# Reading a minibinder interface one mutation at a time

The target is the putative trafficking protein particle complex subunit 2 from Plasmodiidae. Its binding site is a largely helical surface that mixes hydrophobic, polar and acidic side chains, bordered by strands and loops.

Target sequence: MNKSTGSMSSNLSQVFVLTIIGKGDIPLYEADLSINSKRDISEHLTQFIIHQSLDSLDEIVWKNSSMFLKNIDSFNNYSVSAYCTPGHMKFLLLYKNRNEGGTNLTNTNIYIPSDDHIKSFFETVHENYIKVLLNPLYEPNGIITSSLFDQNVHLAAKKYLHQ

The binder has 85 residues and meets this site mainly through its first two helices.

Starting binder sequence: GKTRLERKRENIFFAIMEAKEEDVLDYMSVLESFLERKRPKSEEGKEFRKKLLSYDMDDKKEAIELLKFIKDNEKEFKDFLEGVQ

Predicted starting complex, target first:
């Protein structure tokens, strides 16, 4: 077991933005889950990509029985993966592929999240949103302000996306 | 509330106006995708779209020239965005 090389991996920037869009295209939650840089992409570009990806999602959601829809849109170095609930909640993850310009010479140092990891991330976020719905003071389809939800989103990103 | 298209128009306008040359290809890739999906109805809008598409958005030098052109023609770009559907 040789584990002394982790410091090079920790210097790589990774862009991850989760957006939750409710019924009627209402934005309910946003979290910047990025590592080491929020300056790789502006908030306006992020929001544009997310809302344009909603058009792509509308074209495929009726054809698919699975909540996890995988990658639905791509823009140069960015990808959007989607997860839709029967209640018309749309979880959208924008992420940047890390391999451009960087060369780590081991096969295990490429930290592009797999579909399995992205699916597990979305399922964890969904489970935590269900816990928000159990709060009788939370209005369904309302903006999500729970600090516990936010904490659990960040923990899920660390567990499933950042490794 | 704002429609999805209204949000896209506002966000792409501000994104392009704040874009830096070092990131230009990411911004132009997104603009190109928008232009492929949304079309103007007016003849002025169609001509402006042709001008935007005359640049090779995959080439960094041309993408920088396009970014400068858009910033120099901010009003026309805003009017164009308001006219697409």
């Amino acid at each position: 077991m040789n584990k002394s090389t982790g410091s090079m991996s920790s210097n790589l920037s990774q862009v991850f933005v989760l957006t939750i869009i409710g019924k009627g295209d209402i934005p309910l939650y946003e979290a910047d889950l990025s590592i080491n840089s929020k300056r790789d992409i502006s908030e306006h570009l992020t929001q544009f990509i997310i809302h344009q990806s909603l058009d792509s999602l509308d074209e495929i959601v009726w054809k698919n029985s699975s909540m996890f829809l995988k990658n639905i849109d791509s823009f140069n170095n960015y990808s959007v993966s989607a997860y839709c609930t029967p209640g018309h909640m749309k979880f959208l993850l924008l992420y940047k592929n890390r391999n451009e310009g960087g060369t780590n010479l081991t096969n295990t140092n490429i930290y592009i999240p797999s579909d399995d990891h992205i699916k597990s991330f979305f399922e964890t976020v969904h489970e935590n949103y269900i816990k928000v719905l159990l709060n009788p003071l939370y209005e369904p389809n309302g903006i999500i302000t729970s600090s516990l939800f936010d904490q659990n989103v960040h923990l899920a990103a660390k567990k499933y996306l950042h490794q | 509330g704002k429609t999805r298209l209204e949000r896209k128009r506002e966000n792409i306008f501000f994104a392009i106006m704040e874009a830096k040359e070092e990131d230009v290809l990411d911004y132009m890739s997104v603009l190109e995708s928008f232009l492929e999906r949304k079309r103007p109805k007016s003849e002025e809008g169609k001509e402006f779209r042709k001008k935007l598409l005359s640049y090779d958005m995959d080439d960094k030098k041309e993408a920088i020239e396009l970014l400068k052109f858009i910033k120099d023609n901010e009003k026309e770009f805003k009017d164009f965005l308001e006219g697409v559907q």

Every structure here is predicted and every effect comes from comparing computed interface scores, so nothing is measured. Each variant makes one mutation in the working design, the best binder so far, and is judged against it.

## 1. p.Asp26Lys

Q: What follows from reversing a charge in binder helix 2 with p.Asp26Lys?

A: The predicted effect is strongly negative. Aspartate hydrogen-bonds to target Asn76 and rests against Tyr78. With lysine, the binder cannot be placed reliably, so there are no new contacts to interpret. Aspartate stays.

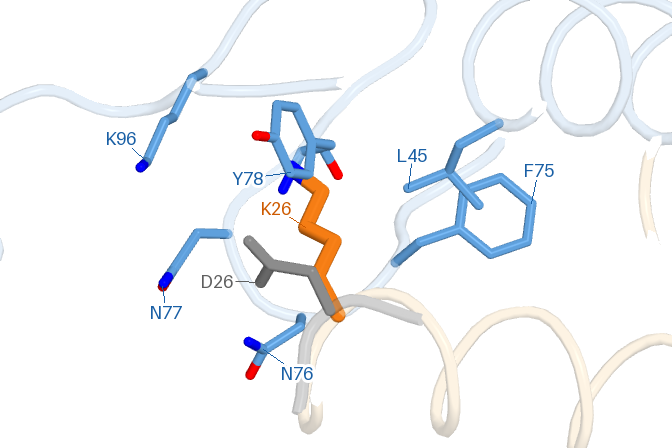
p.Asp26Lys overlaid on the earlier design's pose, with the old side chain gray, the new one orange and target residues, including Asn76 and Tyr78, blue. The close-ups each come from a single predicted structure, whose polar contacts are dashed; the description keeps to bonds found in a majority of the models.

## 2. p.Asp26Trp

Q: How does a large aromatic residue, p.Asp26Trp, fare at the same position?

A: It is far inferior by the score and is dropped. Again the model finds no trustworthy binding arrangement. The bulky indole may be unable to reproduce aspartate's short polar link to target Asn76.

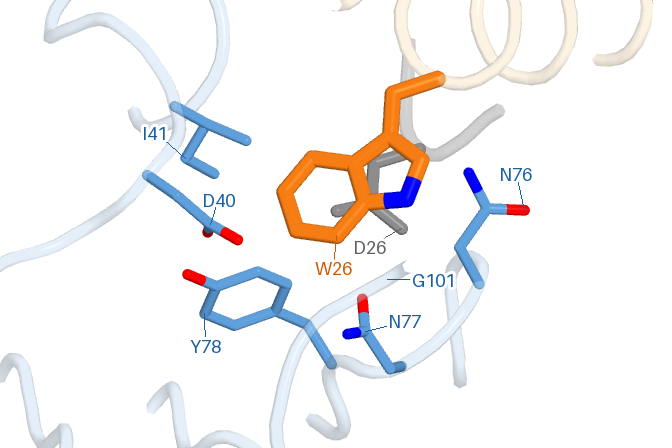
p.Asp26Trp with target Asn76, Asn77 and Tyr78.

## 3. p.Arg37Glu

Q: Farther along helix 2, what does p.Arg37Glu do?

A: Predicted affinity decreases, so arginine stays. It hydrogen-bonds to target Ser56 and the Gln52 backbone and forms a salt bridge with Asp73. Glutamate manages a hydrogen bond to target Gln52 but lies near Asp55, probably exchanging attraction for repulsion.

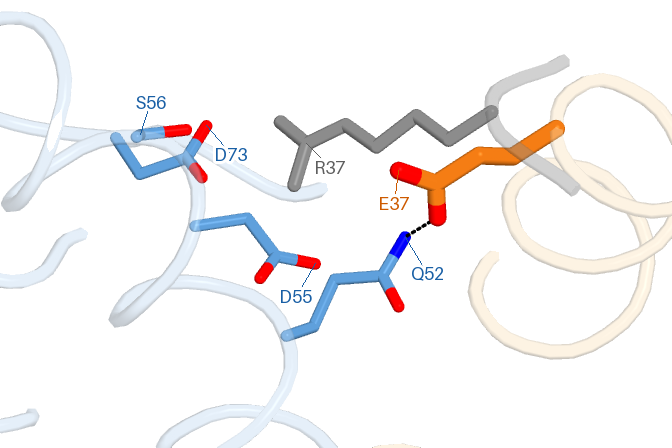
p.Arg37Glu with target Gln52, Asp55, Ser56 and Asp73.

## 4. p.Asp26Tyr

Q: Tyrosine combines a ring with a hydroxyl group. What is the effect of p.Asp26Tyr?

A: The variant is expected to be a much weaker binder and is set aside. Its placement on the target is also uncertain. Lysine, tryptophan and tyrosine all add size and remove negative charge, so either change could be responsible.

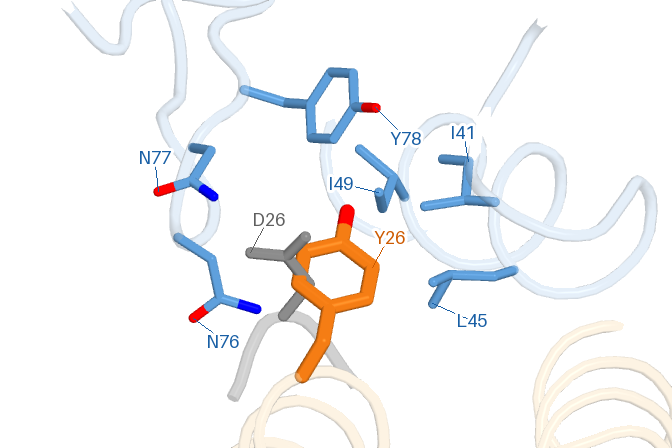
p.Asp26Tyr with target Ile41, Asn76 and Tyr78.

## 5. p.Asp23Asn

Q: What happens when p.Asp23Asn neutralizes an acid in the loop before helix 2?

A: Predicted affinity increases greatly, and this becomes the working design. Aspartate only grazes target Arg39, whereas asparagine hydrogen-bonds to the backbone of target Asp40. Binder Asp26 and Tyr27 also gain contact with target Ile41, although the former now sits near the like charge of target Asp40. A neutral amide that can donate a hydrogen bond plausibly lets the two loops settle together.

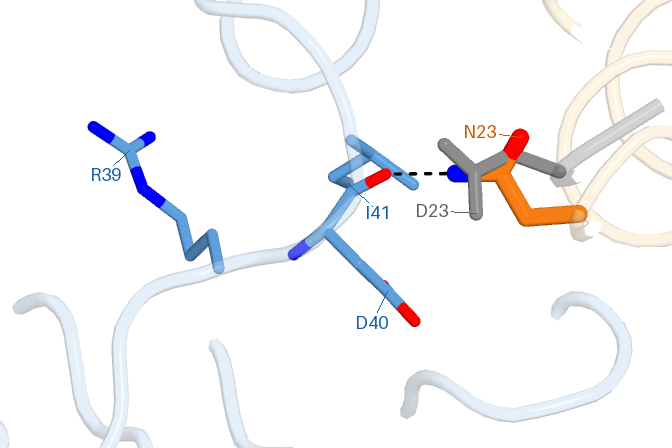
p.Asp23Asn with target Arg39, Asp40 and Ile41.

## 6. p.Lys8Val

Q: How does p.Lys8Val, a short hydrophobic replacement in helix 1, compare?

A: The predicted effect is negative, and lysine stays. Valine still touches target Phe48, His51 and Gln52, but loses the hydrogen bond to Gln52 and the salt bridge to Asp55. Binder Asn23 also loses its bond to the target backbone. Lysine's charged tip appears to matter beyond its packing.

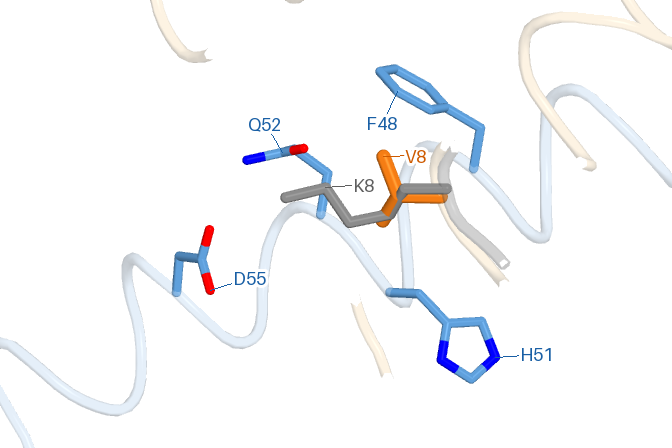
p.Lys8Val with target Phe48, His51, Gln52 and Asp55.

## 7. p.Asn11Asp

Q: p.Asn11Asp adds a charge to helix 1 with little change in shape. What results?

A: The variant is superior by the score, so the mutation joins p.Asp23Asn in the working design. Just before this change, asparagine contacts only target Phe48. Aspartate keeps that contact and both touches and hydrogen-bonds to target His44, while binder Glu18 gives up its bond to that histidine. A carboxylate here may be a better-placed partner for the imidazole.

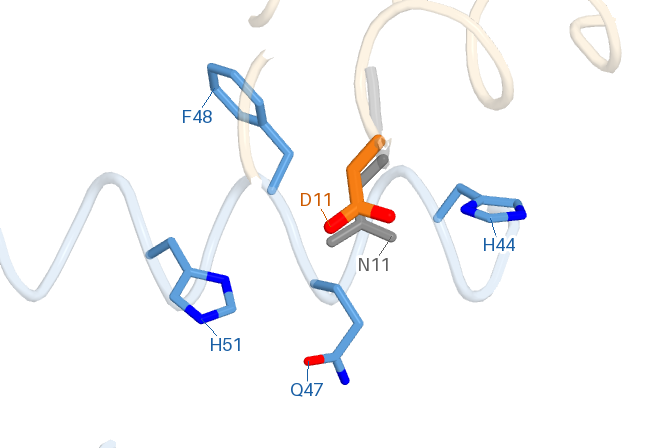
p.Asn11Asp with target His44, Gln47 and Phe48.

## 8. p.Leu81Val

Q: What comes of shortening a hydrophobic side chain in helix 5 with p.Leu81Val?

A: Predicted affinity is essentially unchanged, and the mutation is not kept. Neither residue makes a consistent contact with the target, which fits the neutral result.

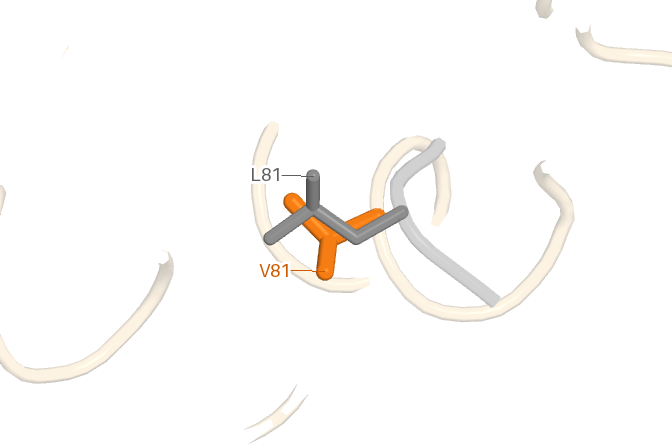
p.Leu81Val, with no target residue near enough to draw.

## 9. p.Phe14Thr

Q: How does replacing a ring in helix 1, p.Phe14Thr, affect the design?

A: The predicted effect is about neutral, and phenylalanine stays. Both side chains lie against target His44, although binder Arg37 loses its packing with target Gln52 in the variant. The histidine contact apparently does not require an aromatic partner.

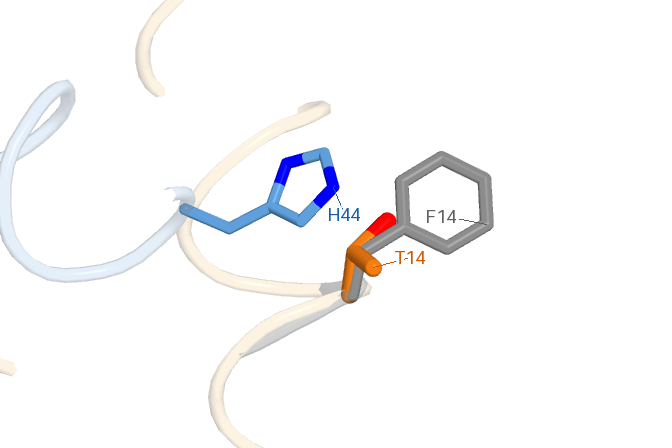
p.Phe14Thr with target His44.

## 10. p.Lys8Tyr

Q: Tyrosine can both pack and hydrogen-bond. How does p.Lys8Tyr fare?

A: Predicted affinity decreases sharply, and the variant is dropped. Tyrosine keeps contact with target Phe48, His51 and Gln52 and hydrogen-bonds to Asp55 and the His51 backbone. Lysine's salt bridge disappears, though binder Lys38 gains one to target Asp55. Binder Arg4 and Asp11 lose packing against target His51 and His44, respectively. The ring may unsettle its neighbours, but the contacts do not fully explain so large a loss.

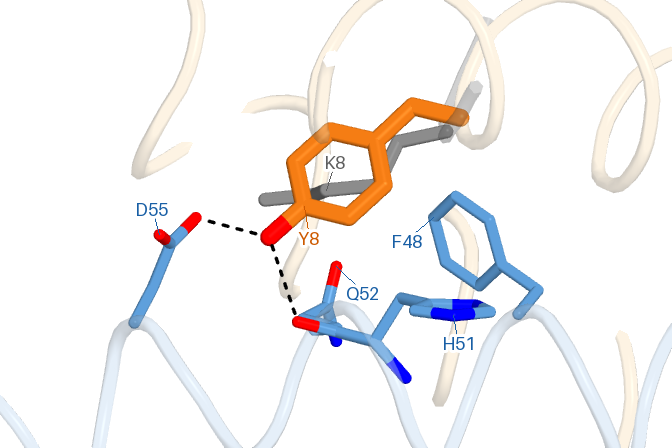
p.Lys8Tyr with target Phe48, His51, Gln52 and Asp55.

## 11. p.Lys8Ala

Q: What if p.Lys8Ala trims that side chain to a methyl group?

A: The result is far inferior by the score, so lysine remains. Alanine reaches only target Phe48, giving up His51, Gln52 and Asp55, and binder Asp11 loses its hold on target His44. All three replacements remove lysine's salt bridge, suggesting that this position needs reach and positive charge together.

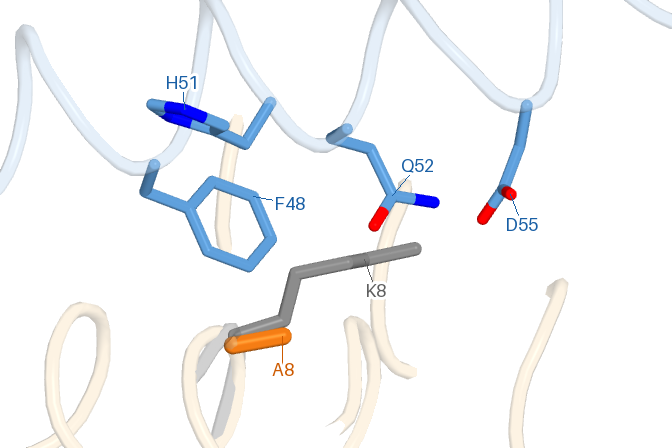
p.Lys8Ala with target Phe48, His51, Gln52 and Asp55.

## 12. p.Tyr27Glu

Q: What does p.Tyr27Glu, an aromatic-to-acid swap in helix 2, do?

A: A weaker binder is expected, and tyrosine is retained. It lies against target Ile41 and Leu45 and hydrogen-bonds to the Ser42 backbone, whereas glutamate keeps only the Leu45 contact. Binder Glu18 and Asn23 also lose their hydrogen bonds to the target loop. A carboxylate probably covers this hydrophobic patch less well than a ring.

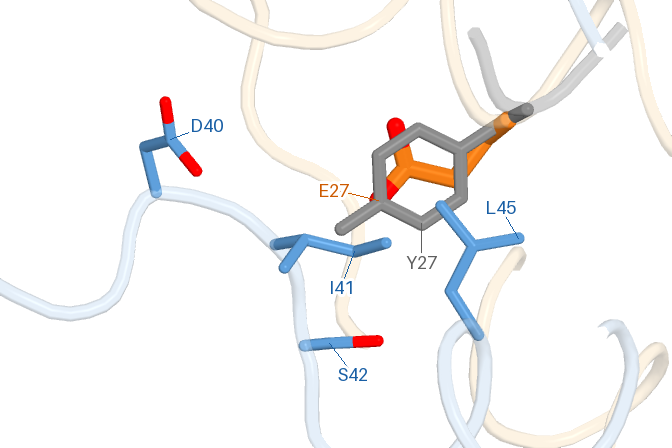
p.Tyr27Glu with target Ile41, Ser42 and Leu45.

## 13. p.Val30Phe

Q: p.Val30Phe adds hydrophobic surface to helix 2. What is the outcome?

A: The predicted effect is large and negative, so valine stays. Both residues contact target Leu45, Phe48, Ile49 and Phe75. With phenylalanine, however, binder Ser29 loses its contact with target Phe75 and its bond to the Asn76 backbone, and binder Asp26 leaves target Ile41. The ring likely overfills the pocket and shifts the helix.

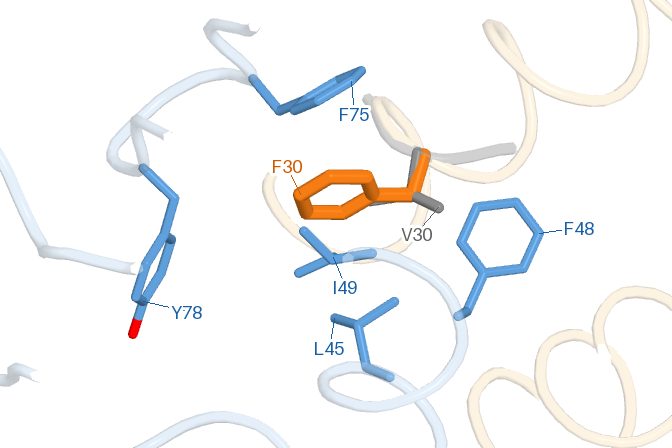
p.Val30Phe with target Leu45, Phe48, Ile49 and Phe75.

## 14. p.Arg4Asn

Q: Near the start of helix 1, how does p.Arg4Asn compare?

A: It is inferior by the score and is not adopted. Arginine forms salt bridges with target Asp25, Asp55 and Asp58, touches His51 and Leu54, and bonds to the Leu54 backbone. Asparagine offers only contact with target His51 and a hydrogen bond to Asp55. This acidic cluster seems to favor a long, positive side chain.

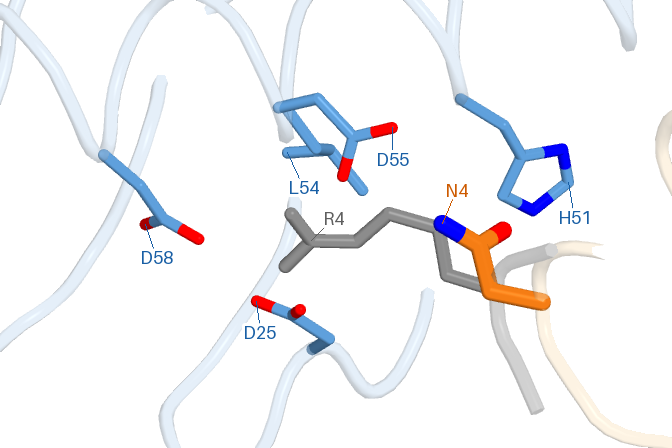
p.Arg4Asn with target Asp25, His51, Asp55 and Asp58.

## 15. p.Glu18Lys

Q: What follows from the helix 1 charge reversal p.Glu18Lys?

A: Predicted affinity decreases, and glutamate stays. Its hydrogen bond to target Ser42 is lost, and lysine finds no lasting partner. The serine may need an acceptor, which an ammonium group cannot supply.

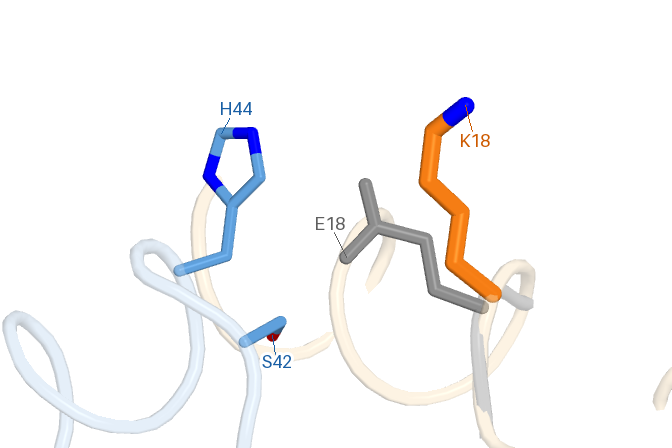
p.Glu18Lys with target Ser42 and His44.

## 16. p.Asp11Ala

Q: Alanine generally suits helices. What does p.Asp11Ala do here?

A: It is expected to give a much weaker binder, so aspartate is kept. Alanine touches target Gln47 and Phe48 but loses both the packing and the hydrogen bond with His44. Together with the asparagine comparison, this points to the histidine interaction as the likely value of binder Asp11.

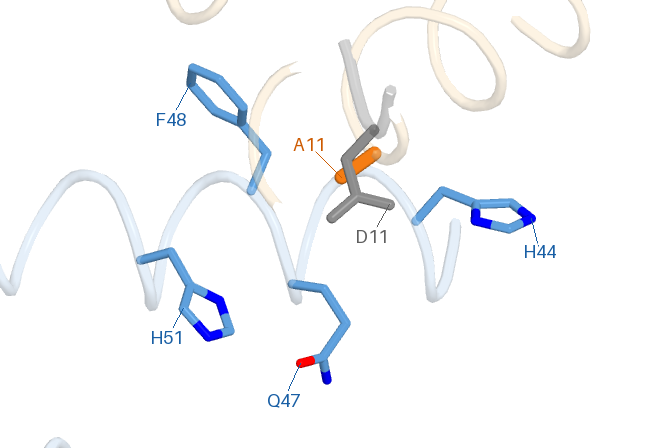
p.Asp11Ala with target His44, Gln47 and Phe48.

## 17. p.Arg7Pro

Q: How does the design respond to p.Arg7Pro in helix 1?

A: Predicted affinity decreases steeply, and arginine remains. It rests against target His51, which proline scarcely reaches. Binder Arg4 also loses its contacts with target His51 and Leu54. Proline lacks a backbone amide hydrogen and may distort this end of the helix.

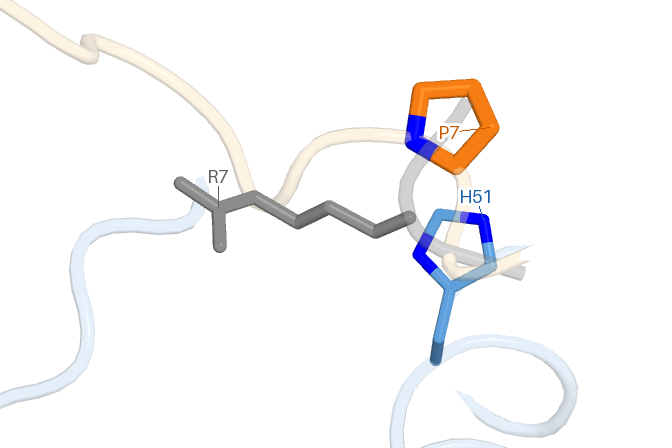
p.Arg7Pro with target His51.

## 18. p.Glu18Tyr

Q: What happens when p.Glu18Tyr exchanges a carboxylate for a phenol?

A: The predicted effect is negative, and the working design stands. Tyrosine loses the bond to target Ser42 and makes no stable contact of its own, although binder Ser33 gains a hydrogen bond to target Gln52. As with lysine, losing the link to target Ser42 is the likely cost.

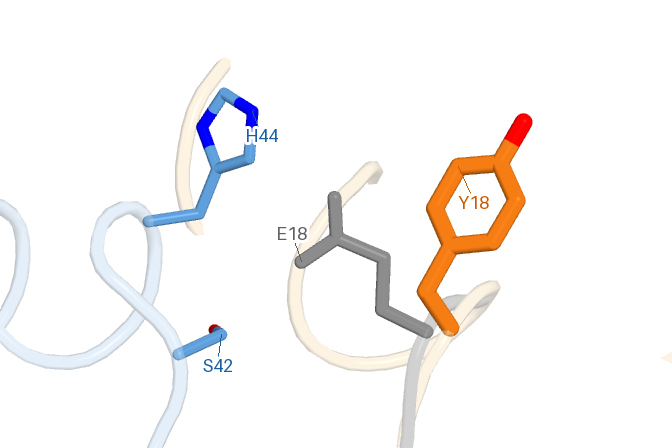
p.Glu18Tyr with target Ser42 and His44.

## The resulting design

The best design carries p.Asn11Asp + p.Asp23Asn. It is far superior to the start by the score, and its interface is predicted with confidence.

Final binder sequence: GKTRLERKREDIFFAIMEAKEENVLDYMSVLESFLERKRPKSEEGKEFRKKLLSYDMDDKKEAIELLKFIKDNEKEFKDFLEGVQ

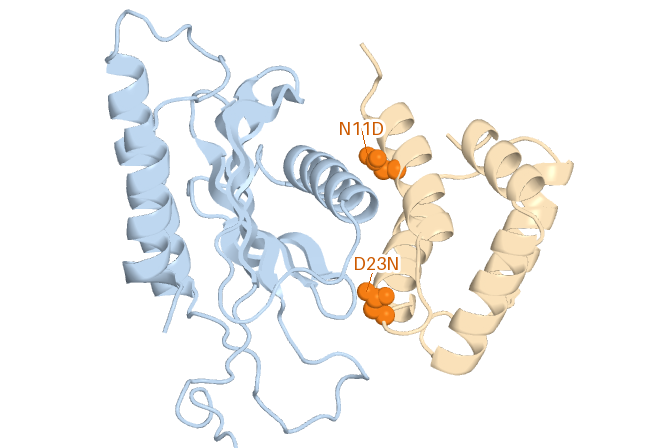
The final complex, with the target pale blue, the binder pale orange and the side chains from p.Asn11Asp + p.Asp23Asn as orange spheres.

## What this target wants from a binder

On binder helix 1, the predictions favor long, positive side chains at Arg4 and Lys8, facing the acidic patch around target Asp55. They also favor carboxylates at binder positions 11 and 18, bonding to target His44 and Ser42. In the binder loop, a neutral amide at position 23 suits the backbone of target Asp40.

On binder helix 2, they favor a short acid at 26, tyrosine at 27, a compact hydrophobic residue at 30 and a positive charge at 37. In the final model, binder Val30 sits among target Leu45, Phe48, Ile49 and Phe75, and binder Arg37 pairs with target Glu59.

Binder positions 14 and 81 tolerate the smaller residues tried. The predictions argue against added bulk at 26 or 30, proline at 7, an acid at 27 or 37, and removing the charged groups at 4, 8, 11 or 18.